Side-chain changes in a minibinder against a nuclear transport factor 2 family protein

The starting design is a helical minibinder of 72 residues. Its second and third helices, with the loop between them, lie against the strands and neighboring loops of the target, a nuclear transport factor 2 family protein from Burkholderiales. All structures and shifts in binding described here come from calculation, not experiment.

Target sequence: MSPMSAQHPAQHQAESKAQVQPQNLALLQQQVRSAETAFAASMAQRDHAAFNQFLSEEAVFFSEDKVLRGKSQVAEGWRPYFLKSQAPFSWAADQIEVLASGTLAHSSGPVYNAKGKLIARFSSIWRLEAEGSWRIIFDKGNEVCDCSDK

Starting design: SFYERARRRLASYPSASRLVRAAAETLLGFYQKIEARGDADSEAPRRLLEELIEELLADGERQEEEARRRRQ

Predicted complex (target, then binder):
Amino acid sequence: MSPMSAQHPAQHQAESKAQVQPQNLALLQQQVRSAETAFAASMAQRDHAAFNQFLSEEAVFFSEDKVLRGKSQVAEGWRPYFLKSQAPFSWAADQIEVLASGTLAHSSGPVYNAKGKLIARFSSIWRLEAEGSWRIIFDKGNEVCDCSDK
Amino acid sequence: SFYERARRRLASYPSASRLVRAAAETLLGFYQKIEARGDADSEAPRRLLEELIEELLADGERQEEEARRRRQ
């Protein structure tokens, strides 16, 4: 054994930081699926405070006519959607992938209006933040129909 | 432009997985929206998006190289 090899500890740390093992990626993917499910549930449960807990401080949400930058703007911009007893829309991820670094994930899926009609697809980028929580840093919806049911 | 170069690179990896392509398309869509705004508040998210897109394109390249070797 040669513990005097000055480069071994640094190389070991760099390798473990740079790449996540495949089994750990599968577990991280389940964490993201659970976070996305709970995020969608906050809308269904009319719980704006729970919704806000999924937002990174750096979150950027794109809507069709504005960009909400930072957790405060996203929280305030979305507050109106929580005012009525019936949620104005719902969503669920049908695609989730954790990137090779293990710290970023992409989720996407259908968005339905209150009548259950498919109106859009969402796309979100999640980041595993230092305290161990998955938070949204980018989000957008893209309309999938010529929907004029405003 | 970064966007056009990234698009061409992605198109050159037909064997990249559907999930890698979907994530790249999503990040490129965010990039395009951020670039269109062009204000000072957009610089940090733009730089982050470029880093993420480069990471995804590197994954797509690796997948394409693997597929080419398997076709020998």
């Amino acid at each position: 054994m040669s513990p005097m090899s000055a480069q071994h500890p640094a190389q070991h740390q760099a390798e473990s930081k740079a790449q996540v093992q495949p089994q750990n990626l599968a577990l991280l993917q389940q964490q993201v699926r659970s976070a996305e499910t709970a995020f969608a549930a906050s809308m269904a449960q009319r719980d704006h405070a729970a919704f806000n807990q999924f937002l990174s401080e750096e979150a950027v949400f794109f809507s069709e006519d504005k960009v909400l930058r930072g957790k405060s703007q996203v929280a305030e911009g979305w507050r109106p959607y929580f005012l009525k007893s019936q949620a104005p829309f719902s969503w669920a991820a049908d695609q989730i992938e954790v990137l090779a670094s293990g710290t970023l994930a992409h989720s996407s899926g259908p968005v339905y209006n209150a009548k259950g009609k498919l109106i859009a697809r969402f796309s979100s980028i999640w980041r595993l933040e230092a305290e161990g929580s998955w938070r949204i840093i980018f989000d957008k919806g893209n309309e999938v129909c010529d929907c004029s049911d405003k | 432009s970064f966007y056009e170069r990234a698009r061409r690179r992605l198109a050159s990896y037909p064997s990249a997985s559907r999930l890698v392509r979907a994530a790249a398309e999503t990040l490129l869509g965010f990039y395009q929206k951020i670039e269109a705004r062009g204000d000072a508040d957009s610089e940090a998210p733009r730089r982050l998006l470029e880093e993420l897109i480069e990471e995804l394109l590197a994954d797509g390249e690796r997948q394409e190289e693997e597929a080419r070797r398997r076709r020998q």

Along binder helix 2, A23 and T26 meet target H106, L27 meets target I125, and F30 rests on a patch that includes target F62 and F138. The connecting loop passes target R69, and the leucines of helix 3 lie against target F138, L104 and L99. Each trial makes one change to the parent sequence, meaning the best design up to that point.

Q: Binder S42, in the connecting loop, only grazes target R69. What does S42D do?

A: Predicted affinity rises sharply. D42 forms a salt bridge with target R69, and placing a negative carboxylate beside that positive side chain probably explains the gain over a neutral serine. S42D enters the parent sequence.

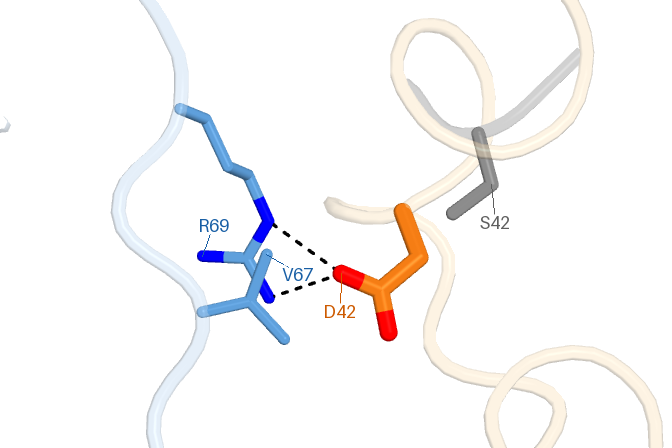
S42D near target V67 and R69, with the old side chain in gray, the new one in orange and target residues in blue. In every panel, a dashed line is a polar contact in that particular model; a bond that most other predictions lack is treated as absent in the text.

Q: In helix 2, binder L19 rests against target E97. How does L19A fare?

A: The calculation favors it, and it is carried forward. A19 still touches target E97, while binder A23 now reaches target L99 and binder T26 reaches target I125. Helix 3 gives up contact with target I137 and a hydrogen bond to the backbone of target A100. Trimming a bulky nonpolar group beside a charged residue may let helix 2 settle more closely.

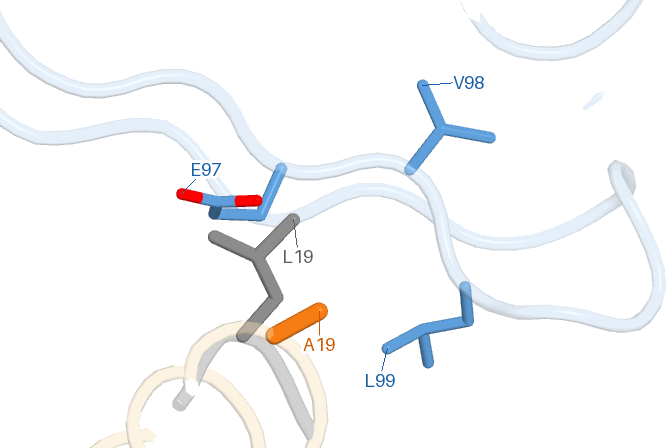
L19A near target E97, V98 and L99, with the old binder overlaid on the new pose.

Q: One turn along the helix, binder A23 touches target L99 and H106. What follows from A23I?

A: Predicted affinity increases. I23 keeps those neighbors and extends to target L104 and A105, so the larger nonpolar side chain appears to fill space that alanine leaves empty. Binder R18 and A22 also come against target E97, although binder D39 loses its salt bridge with target R69. The parent sequence takes on A23I.

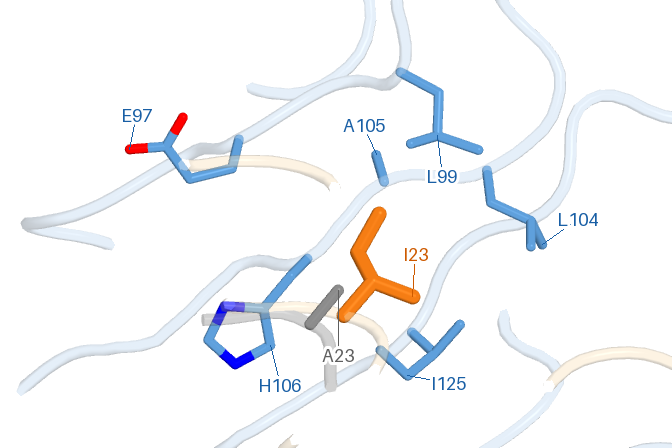
A23I among target E97, L99, L104, A105, H106 and I125.

Q: Binder L56, in helix 3, lies against target L99. What is the effect of L56K?

A: Predicted affinity is about the same, so the change is not kept. K56 contacts target L104 in place of L99. The hydrocarbon stem of lysine may simply trade one nonpolar contact for another.

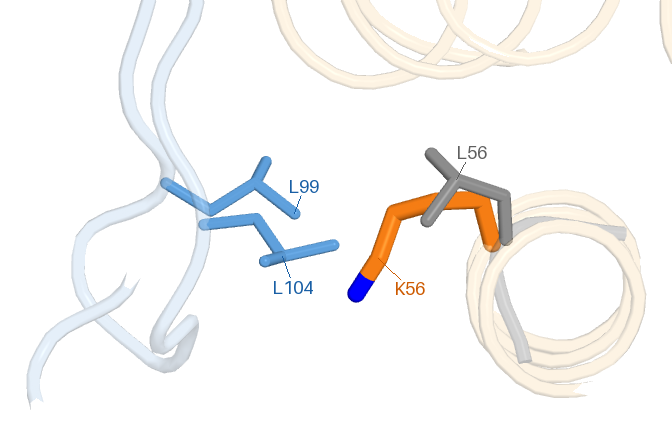
L56K beside target L99 and L104.

Q: Binder R37, in helix 2, touches target V67 and sits near the like charge of target R69. How does R37N compare?

A: The calculation has no clear preference, and R37 stays. The shorter, neutral asparagine removes the like-charge pairing but hardly reaches target V67. Relief from repulsion and loss of packing may cancel.

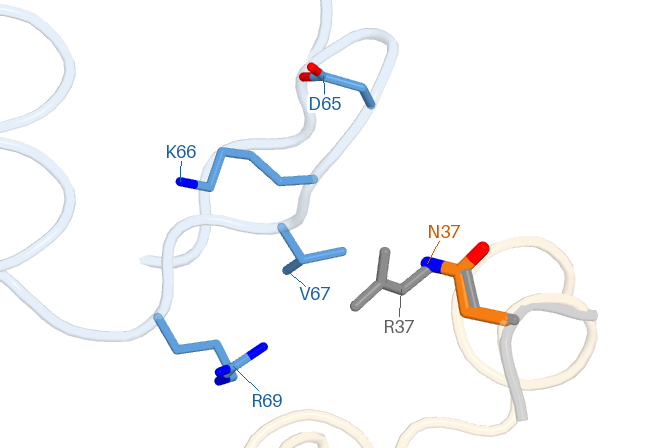
R37N near target D65, K66, V67 and R69.

Q: In helix 3, binder L49 contacts target F138. What happens with L49F?

A: Predicted affinity holds steady, and the parent sequence keeps L49. The ring touches target V60 as well as F138, but binder L27 loses target F138, and binder F30 and K33 lose target K140. The added bulk seems to redistribute the packing without improving it.

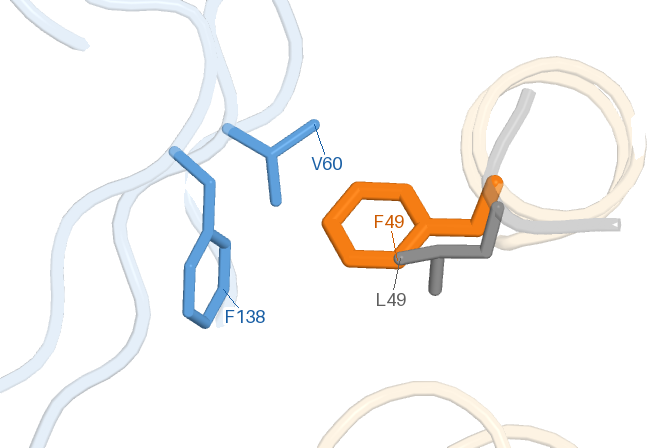
L49F beside target V60 and F138.

Q: Binder F30, in helix 2, sits against target F62, F138 and K140. What does adding a hydroxyl through F30Y do?

A: It makes little difference to predicted affinity and is not adopted. Y30 preserves the packing and hydrogen-bonds to both the backbone and side chain of target S123. Those bonds may only repay the cost of taking the polar groups out of water.

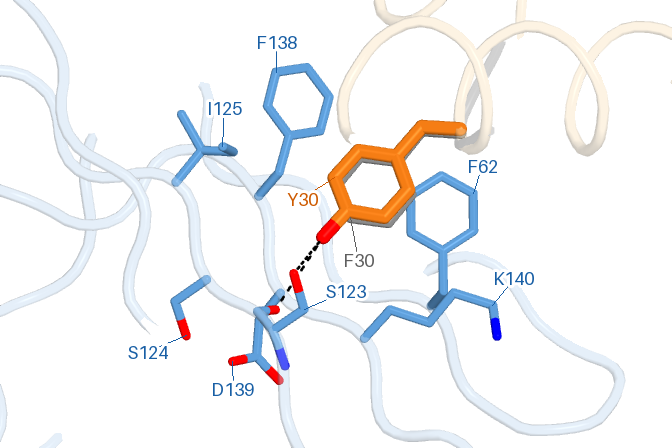
F30Y with nearby target residues, including F62, S123, F138 and K140.

Q: Binder I34, late in helix 2, leans on target F62. How does I34W fare?

A: Predicted affinity falls, so I34 remains. Tryptophan reaches target V67 and R69 in addition to F62, but binder D41 loses its salt bridge and backbone hydrogen bond to target R69. The large ring probably disturbs polar pairing that is worth more than the added packing.

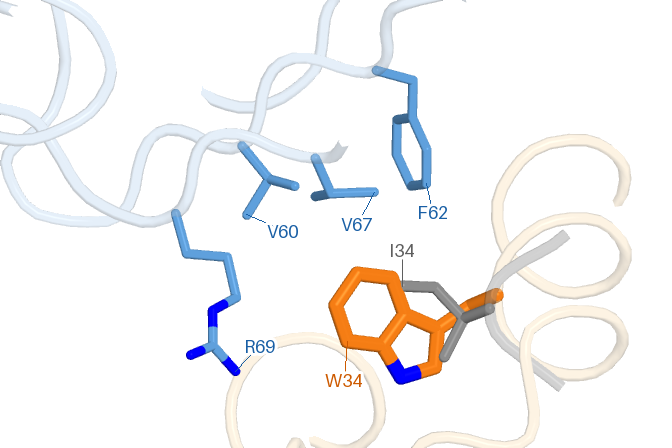
I34W near target V60, F62, V67 and R69.

Q: At the same contact with target F62, what comes of I34Y?

A: This change is also disfavored by the calculation and is set aside. Y34 still touches target F62, but the backbone hydrogen bond between binder D41 and target R69 is again lost, and binder P45 leaves target V60. Together, the two variants suggest that a large aromatic group here unsettles the adjoining loop.

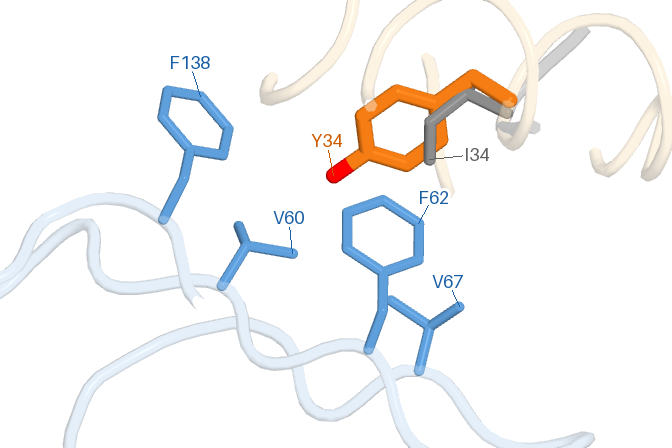
I34Y near target V60, F62, V67 and F138.

Q: In the loop, binder D41 engages target R69 through a salt bridge and a backbone hydrogen bond. What does D41E do?

A: Predicted affinity is essentially unchanged, and D41 is retained. The longer E41 keeps the backbone bond but loses the salt bridge. That bridge may be dispensable, perhaps because binder D42 also offers target R69 a negative charge.

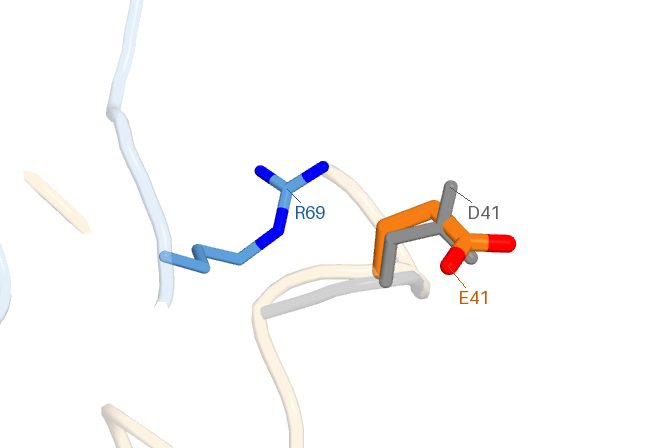
D41E beside target R69.

Q: Binder L52, in helix 3, makes only glancing contact with target L104, I137 and F138. How does L52M compare?

A: The calculation rates the two about equally, leaving L52 in place. Flexible methionine settles against target L104 and F138, and binder L48 gains target I137, while binder K33 loses target K140. The contacts do not explain why the closer fit brings no benefit.

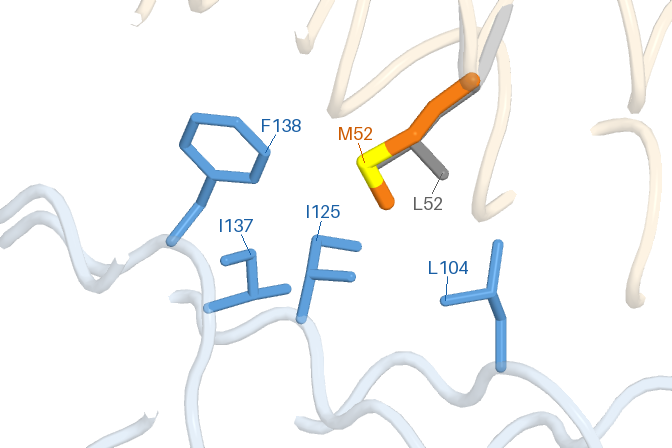
L52M among target L104, I125, I137 and F138.

Q: The ring of binder F30 contacts target F62, F138 and K140. What happens when F30Q replaces it with an amide?

A: Predicted affinity stays about level, and F30 is kept. Q30 still lies against target F62 and F138, and it hydrogen-bonds to target K140. Taken with F30Y, this suggests that reaching the patch matters more than being aromatic, with a polar bond possibly making up for the ring.

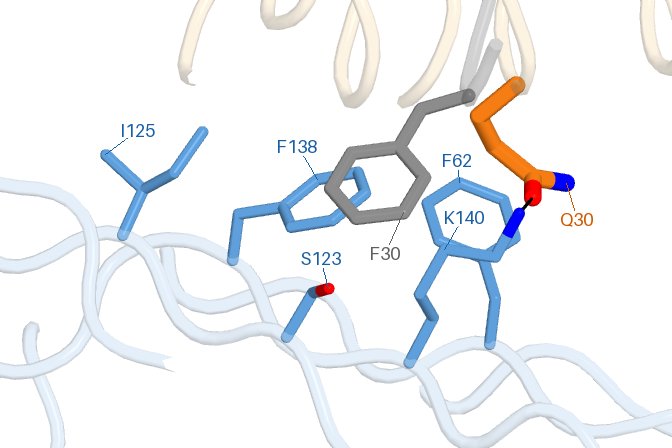
F30Q near target F62, S123, I125, F138 and K140.

Q: In the middle of helix 2, binder L27 touches target I125 and F138. What is the effect of L27F?

A: Predicted affinity decreases, and the change is dropped. F27 keeps those contacts and adds target L104, so no lost contact accounts for the result. The rigid ring may fit this space less comfortably than leucine does.

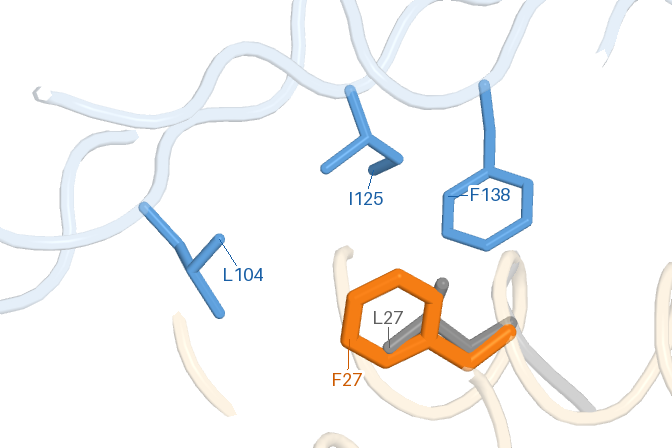
L27F beside target L104, I125 and F138.

Q: Starting again from binder L27 against target I125 and F138, what does L27P do?

A: Predicted affinity falls steeply, and L27 stays. P27 touches target I125 but no longer F138, and earlier in the helix binder R18 and A22 lose target E97. Proline lacks the backbone amide hydrogen that a helix uses for bonding, so it probably distorts helix 2 as well as shortening the side chain's reach.

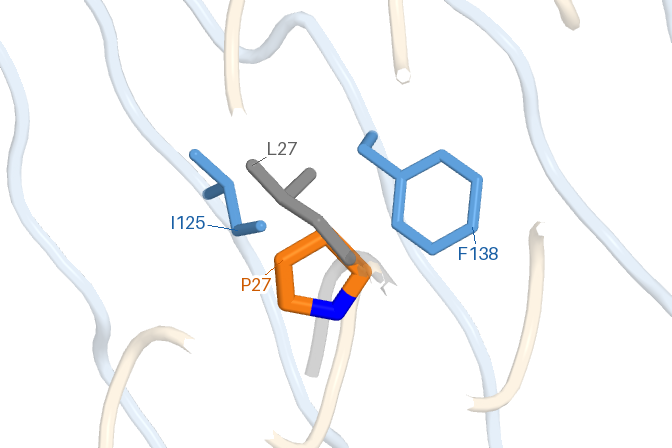
L27P beside target I125 and F138.

Q: Binder I23 nestles among target L99, L104, A105 and H106. How does I23H fare?

A: There is no appreciable shift in predicted affinity, so I23 remains. Histidine covers the same residues and hydrogen-bonds to the backbone of target A105 and H106. Both side chains appear to fill the space left by alanine, and the new bonds may just offset the burial of a polar ring.

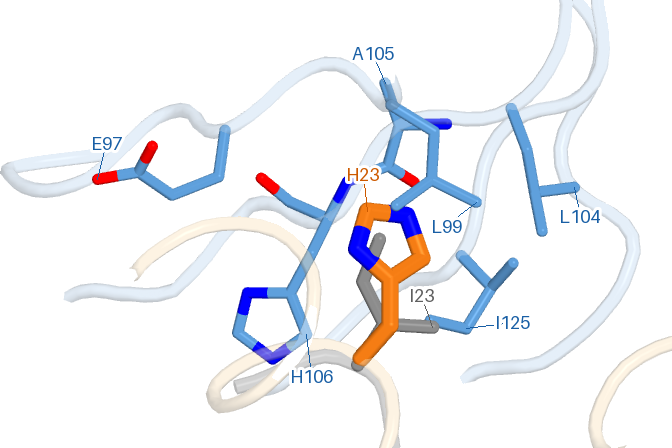
I23H among target E97, L99, L104, A105, H106 and I125.

Q: Back in helix 3, binder L56 rests on target L99. What follows from L56A?

A: Predicted affinity rises, and L56A joins the parent sequence. A56 still touches target L99. Binder L48 and L52 now meet target I137, and binder E55 hydrogen-bonds to target T103, though helix 2 sheds some packing. Since the long lysine brings no gain here, small size is the likely advantage, allowing helix 3 to sit closer.

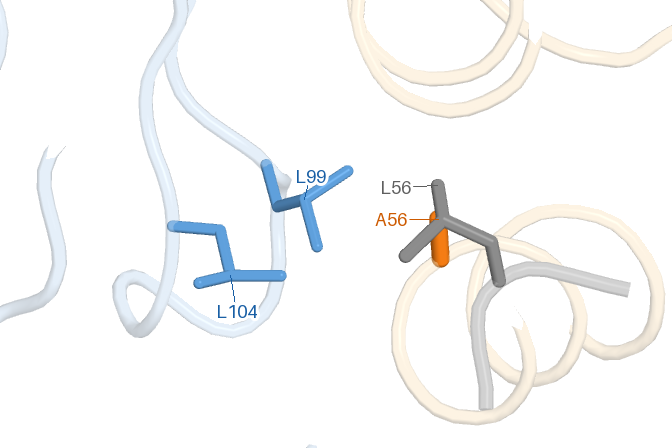
L56A beside target L99 and L104.

The best design overall carries L19A, A23I, S42D and L56A, and the calculation strongly favors it over the start, with a confidently modelled interface.

Final design: SFYERARRRLASYPSASRAVRAIAETLLGFYQKIEARGDADDEAPRRLLEELIEEALADGERQEEEARRRRQ

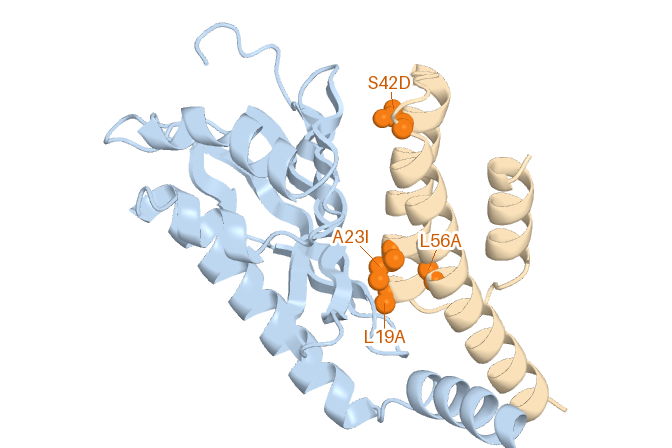
The final complex, with the target in pale blue, the binder in pale orange and the side chains that differ from the start as orange spheres.

Against this target, the predictions favor two helices seated closely on a largely nonpolar surface, with an acidic loop beside target R69. Aspartate at binder position 42 gives the largest predicted gain. Binder position 23 does best with a side chain big enough to span target L99, L104, A105 and H106, whether isoleucine or histidine. At binder positions 19 and 56, facing target E97 and L99 respectively, alanine is preferred to leucine.

Medium-sized aliphatic residues are favored at binder positions 27 and 34, with leucine against target I125 and isoleucine against target F62. Binder position 30 covers target F62 and F138 about equally well as phenylalanine, tyrosine or glutamine, and positions 37, 41, 49 and 52 tolerate the alternatives tried. The predictions argue against aromatic bulk at binder positions 27 and 34, against disturbing the loop's backbone hydrogen bond to target R69, and most strongly against proline in the middle of helix 2.